Side-chain replacements in a nanobody against a Caulobacter LprI-like protein

The starting design is a 124-residue nanobody that sits against a mostly helical surface of its target, a lysozyme inhibitor LprI-like N-terminal domain-containing protein from an unclassified Caulobacter. All structures and binding effects here are computed, not measured.

Target, possibly one domain of the protein: MEQVQCFAGSRVAEDARLNRVYKALMARLKPAQRLALRDEQRAWIKDRDAACLPYYDETQYGQQGKVDGEECIIDRTILRANALARIGRR

Starting nanobody: QVKLEESGGGLVQAGGSLRLSCAASERTFRIYNVAWFRQAPGAEREFVAVISSSGSTTYYADSVKGRFTISRDNAKVTVYLQMNNLKREDTAVYFCAVGQVLLPEYFGAAADYWGQGTQVTVSS

The predicted pose of the binder on its target:
Amino acid sequence: MEQVQCFAGSRVAEDARLNRVYKALMARLKPAQRLALRDEQRAWIKDRDAACLPYYDETQYGQQGKVDGEECIIDRTILRANALARIGRR
Amino acid sequence: QVKLEESGGGLVQAGGSLRLSCAASERTFRIYNVAWFRQAPGAEREFVAVISSSGSTTYYADSVKGRFTISRDNAKVTVYLQMNNLKREDTAVYFCAVGQVLLPEYFGAAADYWGQGTQVTVSS
Repeated sequence: MEQVQCFAGSRVAEDARLNRVYKALMARLKPAQRLALRDEQRAWIKDRDAACLPYYDETQYGQQGKVDGEECIIDRTILRANALARIGRR
Repeated sequence: QVKLEESGGGLVQAGGSLRLSCAASERTFRIYNVAWFRQAPGAEREFVAVISSSGSTTYYADSVKGRFTISRDNAKVTVYLQMNNLKREDTAVYFCAVGQVLLPEYFGAAADYWGQGTQVTVSS
């Protein structure tokens, strides 16, 4: 539980970074590209949650599962933000 | 970190088939969307196909639709490109790449890792 609380700050920070990078990229895109990126972002969130939320099933992964779930979400969020930032720098 | 190895290239007659494989050294491969690109001599690298990390979404270049199929096998940590009815214009070095963006227009610019490539040569 203490590890999960430590991750809470990182999750907030990385969600904020992803949101900043996403908004910056949206501002540079043409209208059709904005729509496509919005739809992809929604799908990406669903895929992240589908991959990571099962770790919170205590019967399958115990208390350590909560740590693994937070790490899963944080790691995927970091990778996505980095990828969007690379597009924006072009 | 993630090392990608393409295999399955070679020489094939027009109308023939090949299956390319892109294998990874790490199970973290499963969190990536995977794309195939190709590059003919003197040309720019062009998008061929992409498959989402879950395997549920695919996109194809118009030039290969109906002939090529991308698939993935999570247990083997491998992505495949089945290439049917091959044409001379399919001759190229084929690269796999992994990334967190799915849209074909942006995949190449945002890719995290690239393979070394495998040669496909289609003879008449």

Numbering runs sequentially along each chain, with no antibody scheme. CDR3 supplies most of the interface. Its Gln100 lies against the target's Leu79 and Arg80, while Leu102 and Leu103 both rest on the target's Glu40 and hydrogen-bond to it through their backbones. The binder's Val101, Tyr106 and Ala110 gather around the target's Ile87, and its Asp112 forms a salt bridge with the target's Arg86. From CDR1, Ile31 leans on the target's Arg76. Each variant is built on the best design so far and compared with it.

Should the binder carry Y32F, its affinity is predicted to hold about steady. Tyr32 in CDR1 only grazes the target's Leu79, whereas phenylalanine, lacking the hydroxyl, settles against it. That nonpolar contact seems to be worth little, and the tyrosine stays.

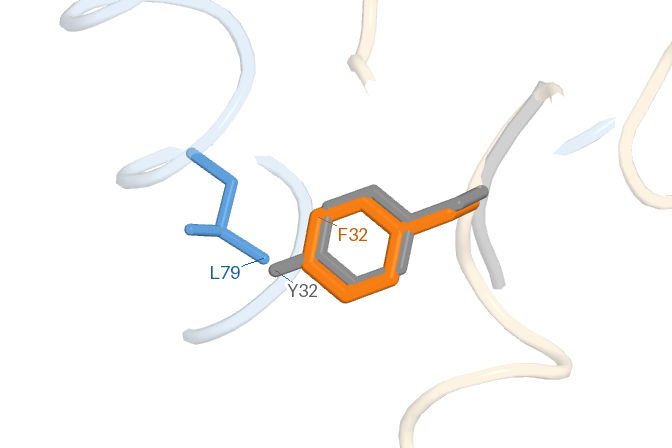
Y32F beside the target's Leu79, with the old side chain in gray, the new one in orange and target residues in blue. In every panel, a dashed line is a polar contact in that particular model; the discussion ignores those that don't recur across predictions.

For L103D, the prediction is weaker binding. Leu103 lies against the target's Ala36 and Glu40, and with aspartate the binder cannot be placed reliably. The likely trouble is lost nonpolar surface, along with a negative charge beside the glutamate.

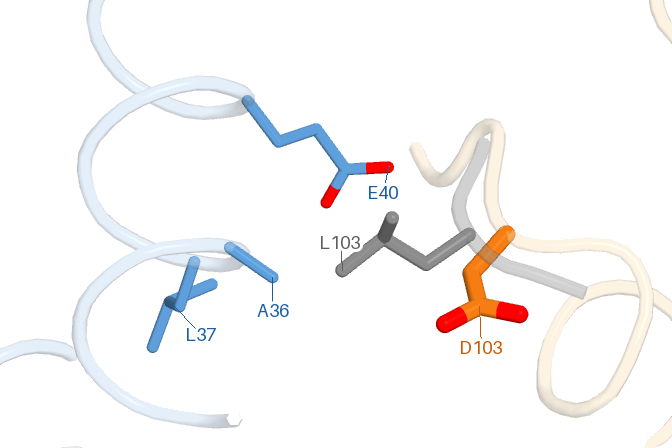
L103D with the target's Ala36, Leu37 and Glu40.

With I31G, the modelled binder appears to hold the target less tightly. Glycine has no side chain to lay against the target's Arg76 as Ile31 does, and it may also loosen CDR1. No dependable binding arrangement emerges.

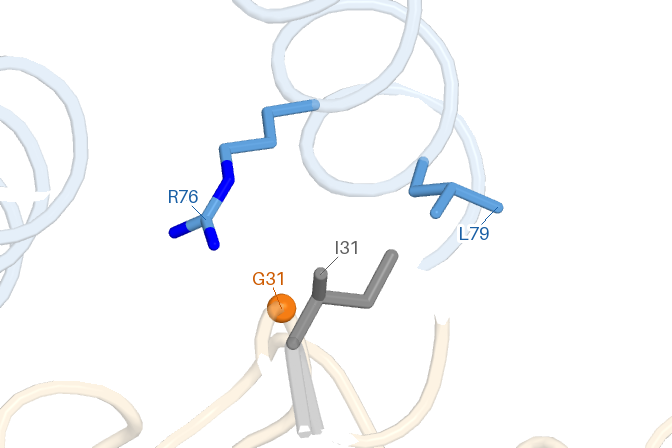
I31G with the target's Arg76 and Leu79.

L102P+L103R gives a much worse binder by prediction, and its placement is uncertain. Both leucines hydrogen-bond to the target's Glu40 through the backbone. Proline has no amide hydrogen to donate, and arginine brings charge to the nonpolar contact with the target's Ala36, so either could be responsible.

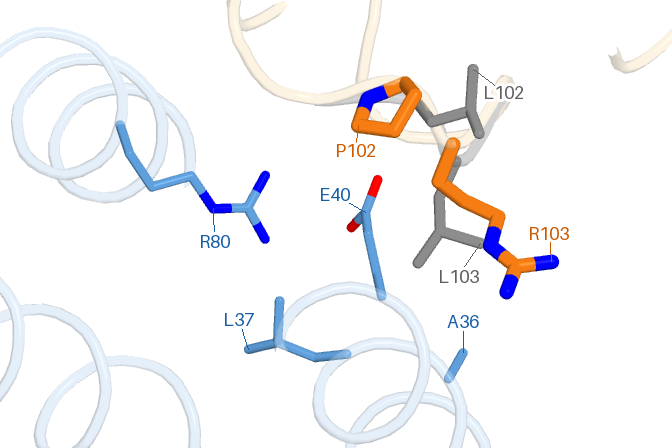
L102P+L103R with the target's Ala36, Leu37, Glu40 and Arg80.

In the modelled complex, L103K+Y106H is a strongly affinity-reducing change. Besides Leu103, it removes Tyr106, which touches the target's Leu29 and Ile87 and hydrogen-bonds to its Gln33. There is no trustworthy structure to inspect, but both new side chains are more polar, which probably suits these greasy contacts poorly.

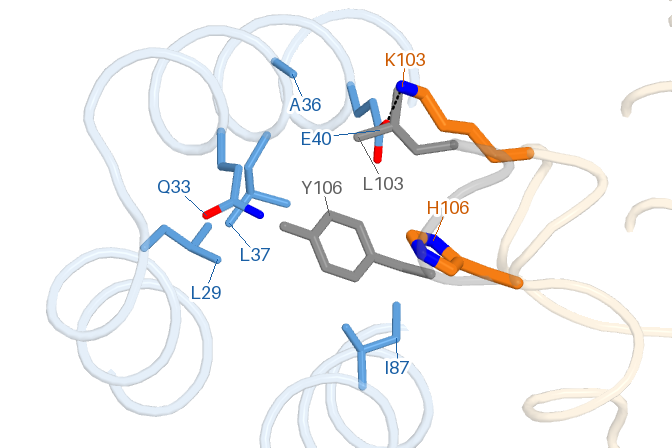
L103K+Y106H with the target's Leu29, Gln33, Ala36, Leu37, Glu40 and Ile87.

The Q100E+D112M pair is expected to compromise affinity. Glutamate puts a charge where Gln100 meets the target's Leu79 and Arg80, and methionine cannot reproduce the salt bridge from Asp112 to the target's Arg86. The binder's position becomes uncertain, and the two effects cannot be separated.

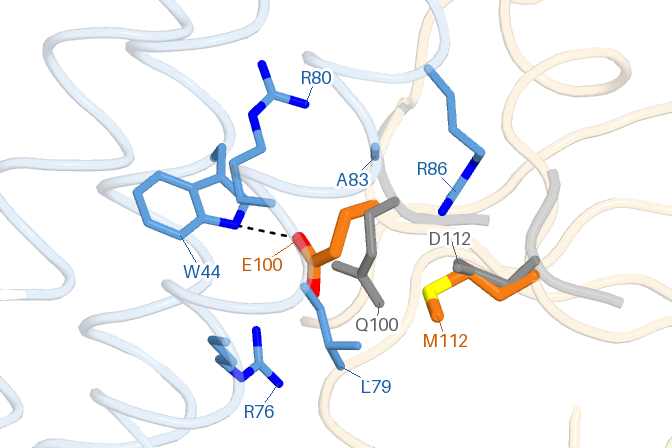
Q100E+D112M with the target's Trp44, Arg76, Leu79, Arg80, Ala83 and Arg86.

Give the binder L102W+A109Q and its predicted affinity rises sharply. Trp102 keeps the leucine's contacts with the target's Glu40, including the backbone hydrogen bond, and its broad ring also reaches the target's Ala43 and Trp44. Where Ala109 touched the target's Arg90, Gln109 lies against the target's Ile87 and hydrogen-bonds to the backbone of Gly88.

Elsewhere, the binder's Arg30 backbone and Ser53 gain hydrogen bonds to the target's Arg76, and Ser54 gains one to the target's Asp47, while Val101 eases away from the target's Ile87. More buried surface and new hydrogen bonds plausibly explain the gain, though neither replacement can be credited alone. Both are carried forward.

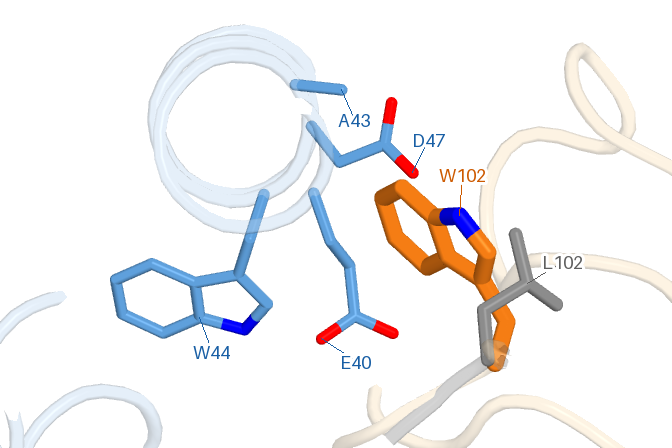
L102W with the target's Glu40, Ala43, Trp44 and Asp47.

For S52R, the computed call is improved binding. Ser52 in CDR2 hardly reaches the target's Asp47, but the long, positive arginine forms a salt bridge with it. The hydrogen bonds just gained by the binder's Arg30, Ser53 and Ser54 drop out, so the charge pair apparently outweighs them. Arg52 joins the best design so far.

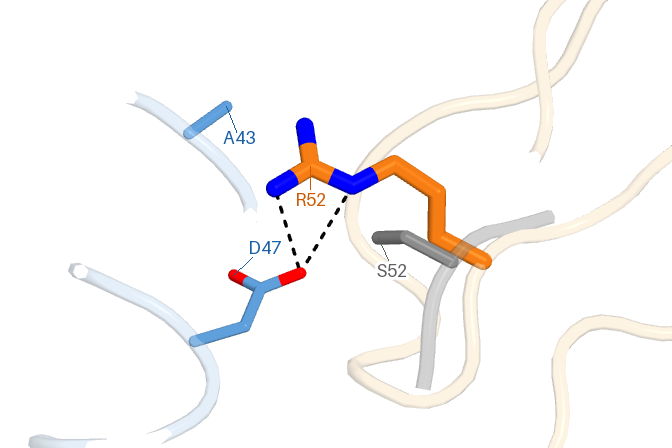
S52R with the target's Ala43 and Asp47.

With L103F+D112E, the binder appears in the model to bind far less tightly. Phe103 keeps the leucine's contacts and adds the target's Leu37, and Glu112 still pairs with the target's Arg86. The binder's Gln109 slips off the target's Ile87, perhaps because the larger side chains shift CDR3, but the contacts do not readily explain so large a drop.

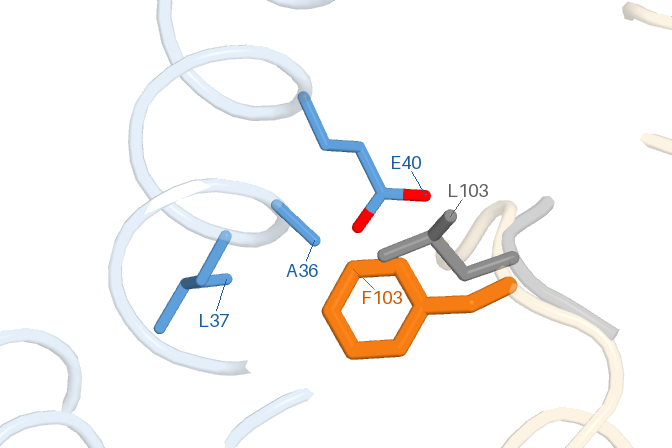
L103F with the target's Ala36, Leu37 and Glu40.

L103M+A111K makes a much poorer binder, as computed. Met103 likewise extends to the target's Leu37, and Lys111 makes a backbone hydrogen bond to the target's Arg86, which Ala111 only brushed. Again Gln109 loses its contact with the target's Ile87. A positive side chain near that arginine may be unwelcome, but the cause is unclear.

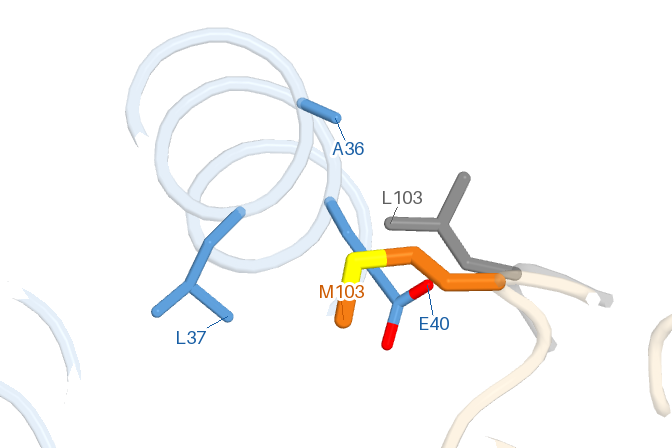
L103M with the target's Ala36, Leu37 and Glu40.

For the bound nanobody, S53N+A111F is predicted to reduce affinity greatly. Ser53 has no stable contact at this stage, and Ala111 only skims the target's Arg86, so there is little to lose directly. The variant has no reliable placement; bulkier side chains might crowd the loops, but that is a guess.

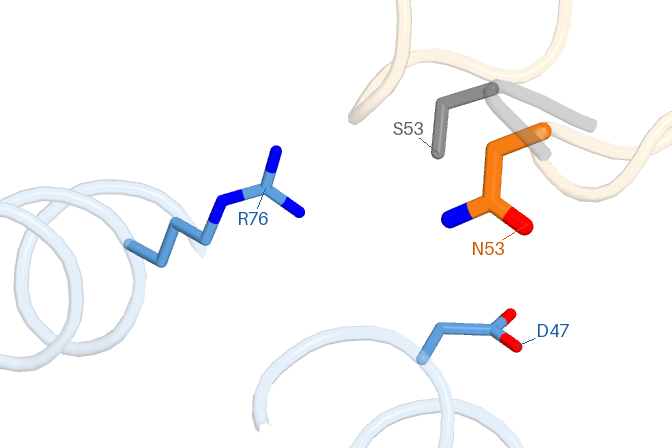
S53N with the target's Asp47 and Arg76.

The R52D replacement severely compromises predicted affinity. The salt bridge to the target's Asp47 gives way to like charges side by side, and the binder's Gln109 also leaves the target's Ile87. With arginine favored over serine and aspartate strongly disfavored, charge looks like the deciding property here.

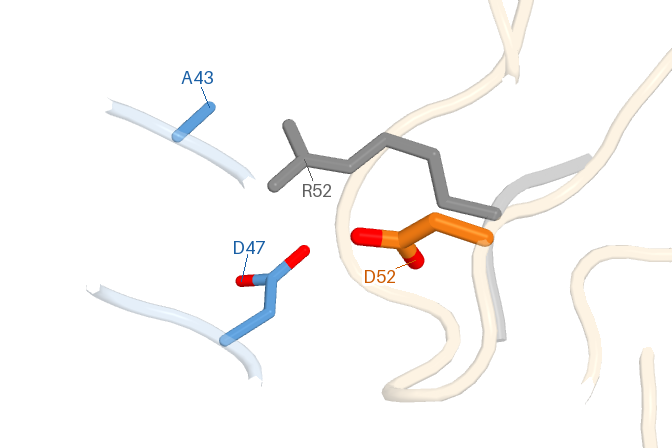
R52D with the target's Ala43 and Asp47.

Should the binder carry I31L+V101L, its affinity is expected to fall steeply. Leu31 keeps the contact with the target's Arg76 and adds Leu79. Leu101 presses against the target's Glu40, Ala83, Leu84 and Ile87, which valine only lightly touches. The added contacts do not explain the loss, although both replacements remove a beta-branched side chain that may help shape its loop.

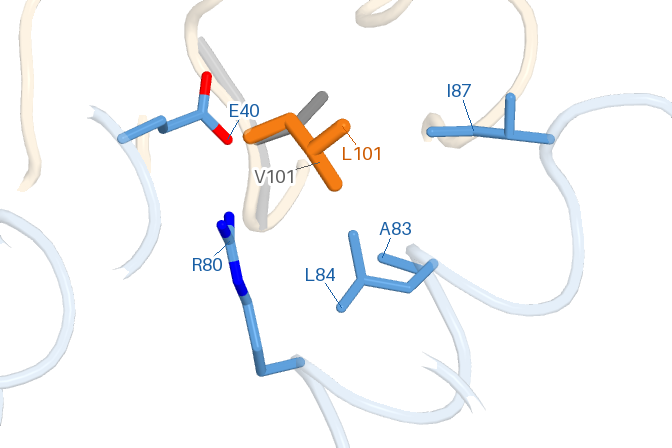
V101L with the target's Glu40, Arg80, Ala83, Leu84 and Ile87.

For I31V+V101R, the prediction is greatly weakened binding, with no dependable structure. Valine shortens the side chain resting on the target's Arg76. Arginine brings bulk and charge to a partly nonpolar site lined by the target's Ala83, Leu84 and Ile87, and this may be costly even with the target's Glu40 nearby.

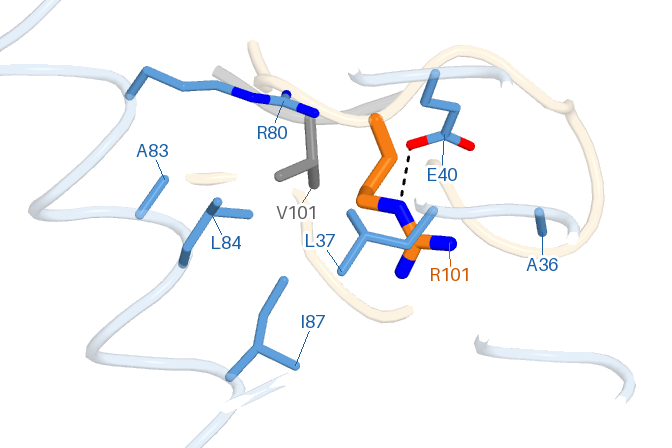
V101R with the target's Ala36, Leu37, Glu40, Arg80, Ala83, Leu84 and Ile87.

With V101Y+A110M, modelled binding appears far looser, and the binder's position is unresolved. Ala110 sits against the target's Ala83 and Ile87, with its backbone hydrogen-bonded to Arg86. Both replacements enlarge small residues facing the same patch, so crowding is a reasonable inference.

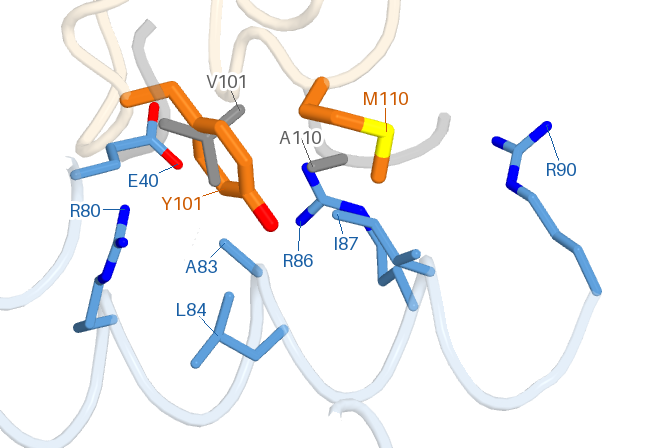
V101Y+A110M with the target's Glu40, Arg80, Ala83, Leu84, Arg86, Ile87 and Arg90.

I31Q+R52I yields a worse binder in the prediction. Gln31 keeps the contact with the target's Arg76 and reaches Leu79, which the binder's Tyr32 now meets too. Ile52, however, is uncharged and scarcely reaches the target's Asp47. Losing the salt bridge fits the other results at position 52, though Gln31 may contribute.

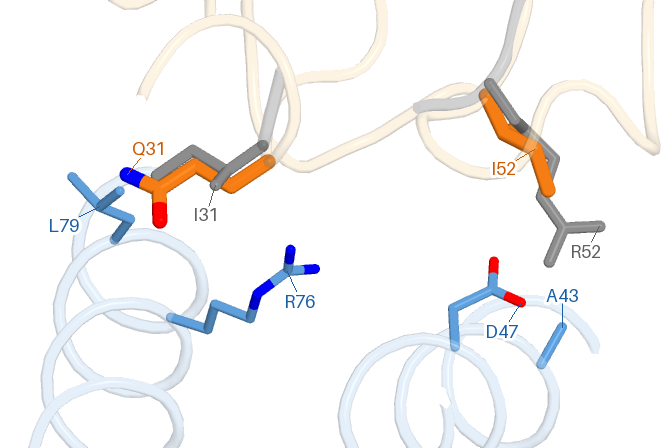
I31Q+R52I with the target's Ala43, Asp47, Arg76 and Leu79.

In the computed complex, Y32D+S53A is an affinity-reducing change. Asp32 trades the tyrosine's faint contact with the target's Leu79 for a salt bridge to Arg76, while Ala53, like the serine, makes no lasting contact. The binder's Arg52 gains a hydrogen bond to the backbone of the target's Ala43, and Gln100 reaches the target's Ala83. But Ile31 comes off the target's Arg76 and the binder's positive Arg30 draws near it, which may outweigh those gains.

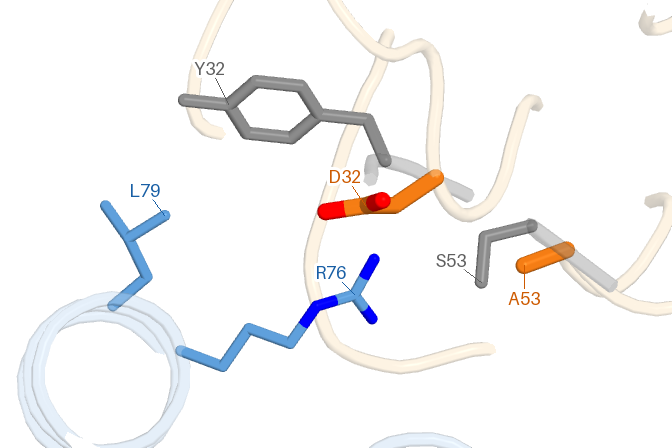
Y32D+S53A with the target's Arg76 and Leu79.

The E105D+Y106F pair is predicted to boost affinity. Position 105 has no steady contact with either acid. Tyr106 by now rests only on the target's Ile87, whereas Phe106 nestles among the target's Leu29, Gln33, Leu37 and Ile87. Dropping the hydroxyl probably lets the ring sit better in this largely nonpolar patch, although an indirect effect of Asp105 cannot be excluded. Both replacements are kept.

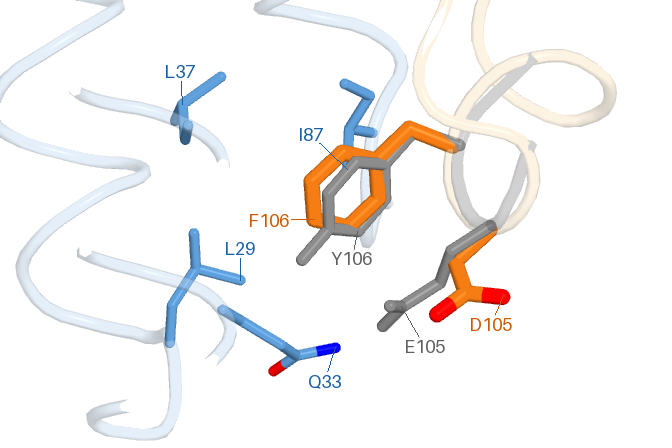
E105D+Y106F with the target's Leu29, Gln33, Leu37 and Ile87.

The best design overall therefore carries S52R+L102W+E105D+Y106F+A109Q. It is predicted to bind far better than the starting nanobody, and its interface is modelled with confidence, including a restored hydrogen bond from Ser54 to the target's Asp47.

Final nanobody: QVKLEESGGGLVQAGGSLRLSCAASERTFRIYNVAWFRQAPGAEREFVAVIRSSGSTTYYADSVKGRFTISRDNAKVTVYLQMNNLKREDTAVYFCAVGQVWLPDFFGQAADYWGQGTQVTVSS

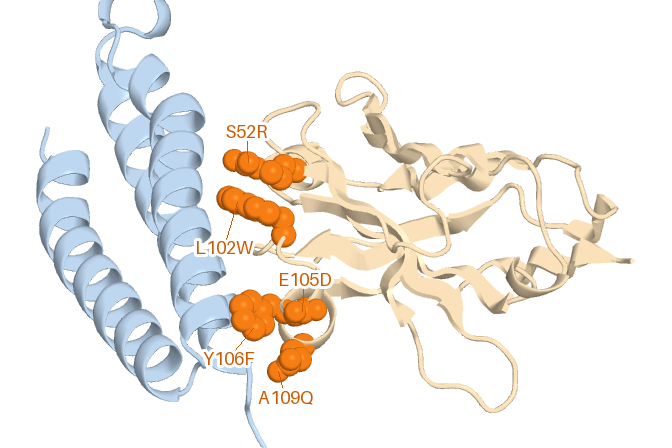
The whole final complex, with the target in pale blue, the binder in pale orange and the side chains that differ from the start as orange spheres.

For this target, the predictions favor a largely nonpolar CDR3 surface supported by matched charges. That means tryptophan at binder position 102 over the target's Ala43 and Trp44, leucine at 103 against its Ala36, and phenylalanine at 106 among its Leu29, Leu37 and Ile87. The backbone hydrogen bonds from 102 and 103 to the target's Glu40 are worth preserving, as is the one from Gln100 to its Arg80. Around these, the models favor Ile31 on the target's Arg76, Gln109 by its Ile87 and Gly88, Arg52 opposite its Asp47, and Asp112 opposite its Arg86. Of the retained replacements, only Arg52 is shown to help on its own.

The predictions argue against an acid at 52, any charge at 103, proline at 102, glycine at 31, and larger side chains at 101, 110 and 111, though much of that evidence comes from paired replacements. They also caution against adding contacts for their own sake, since several variants touch more target residues yet are predicted to bind much less well.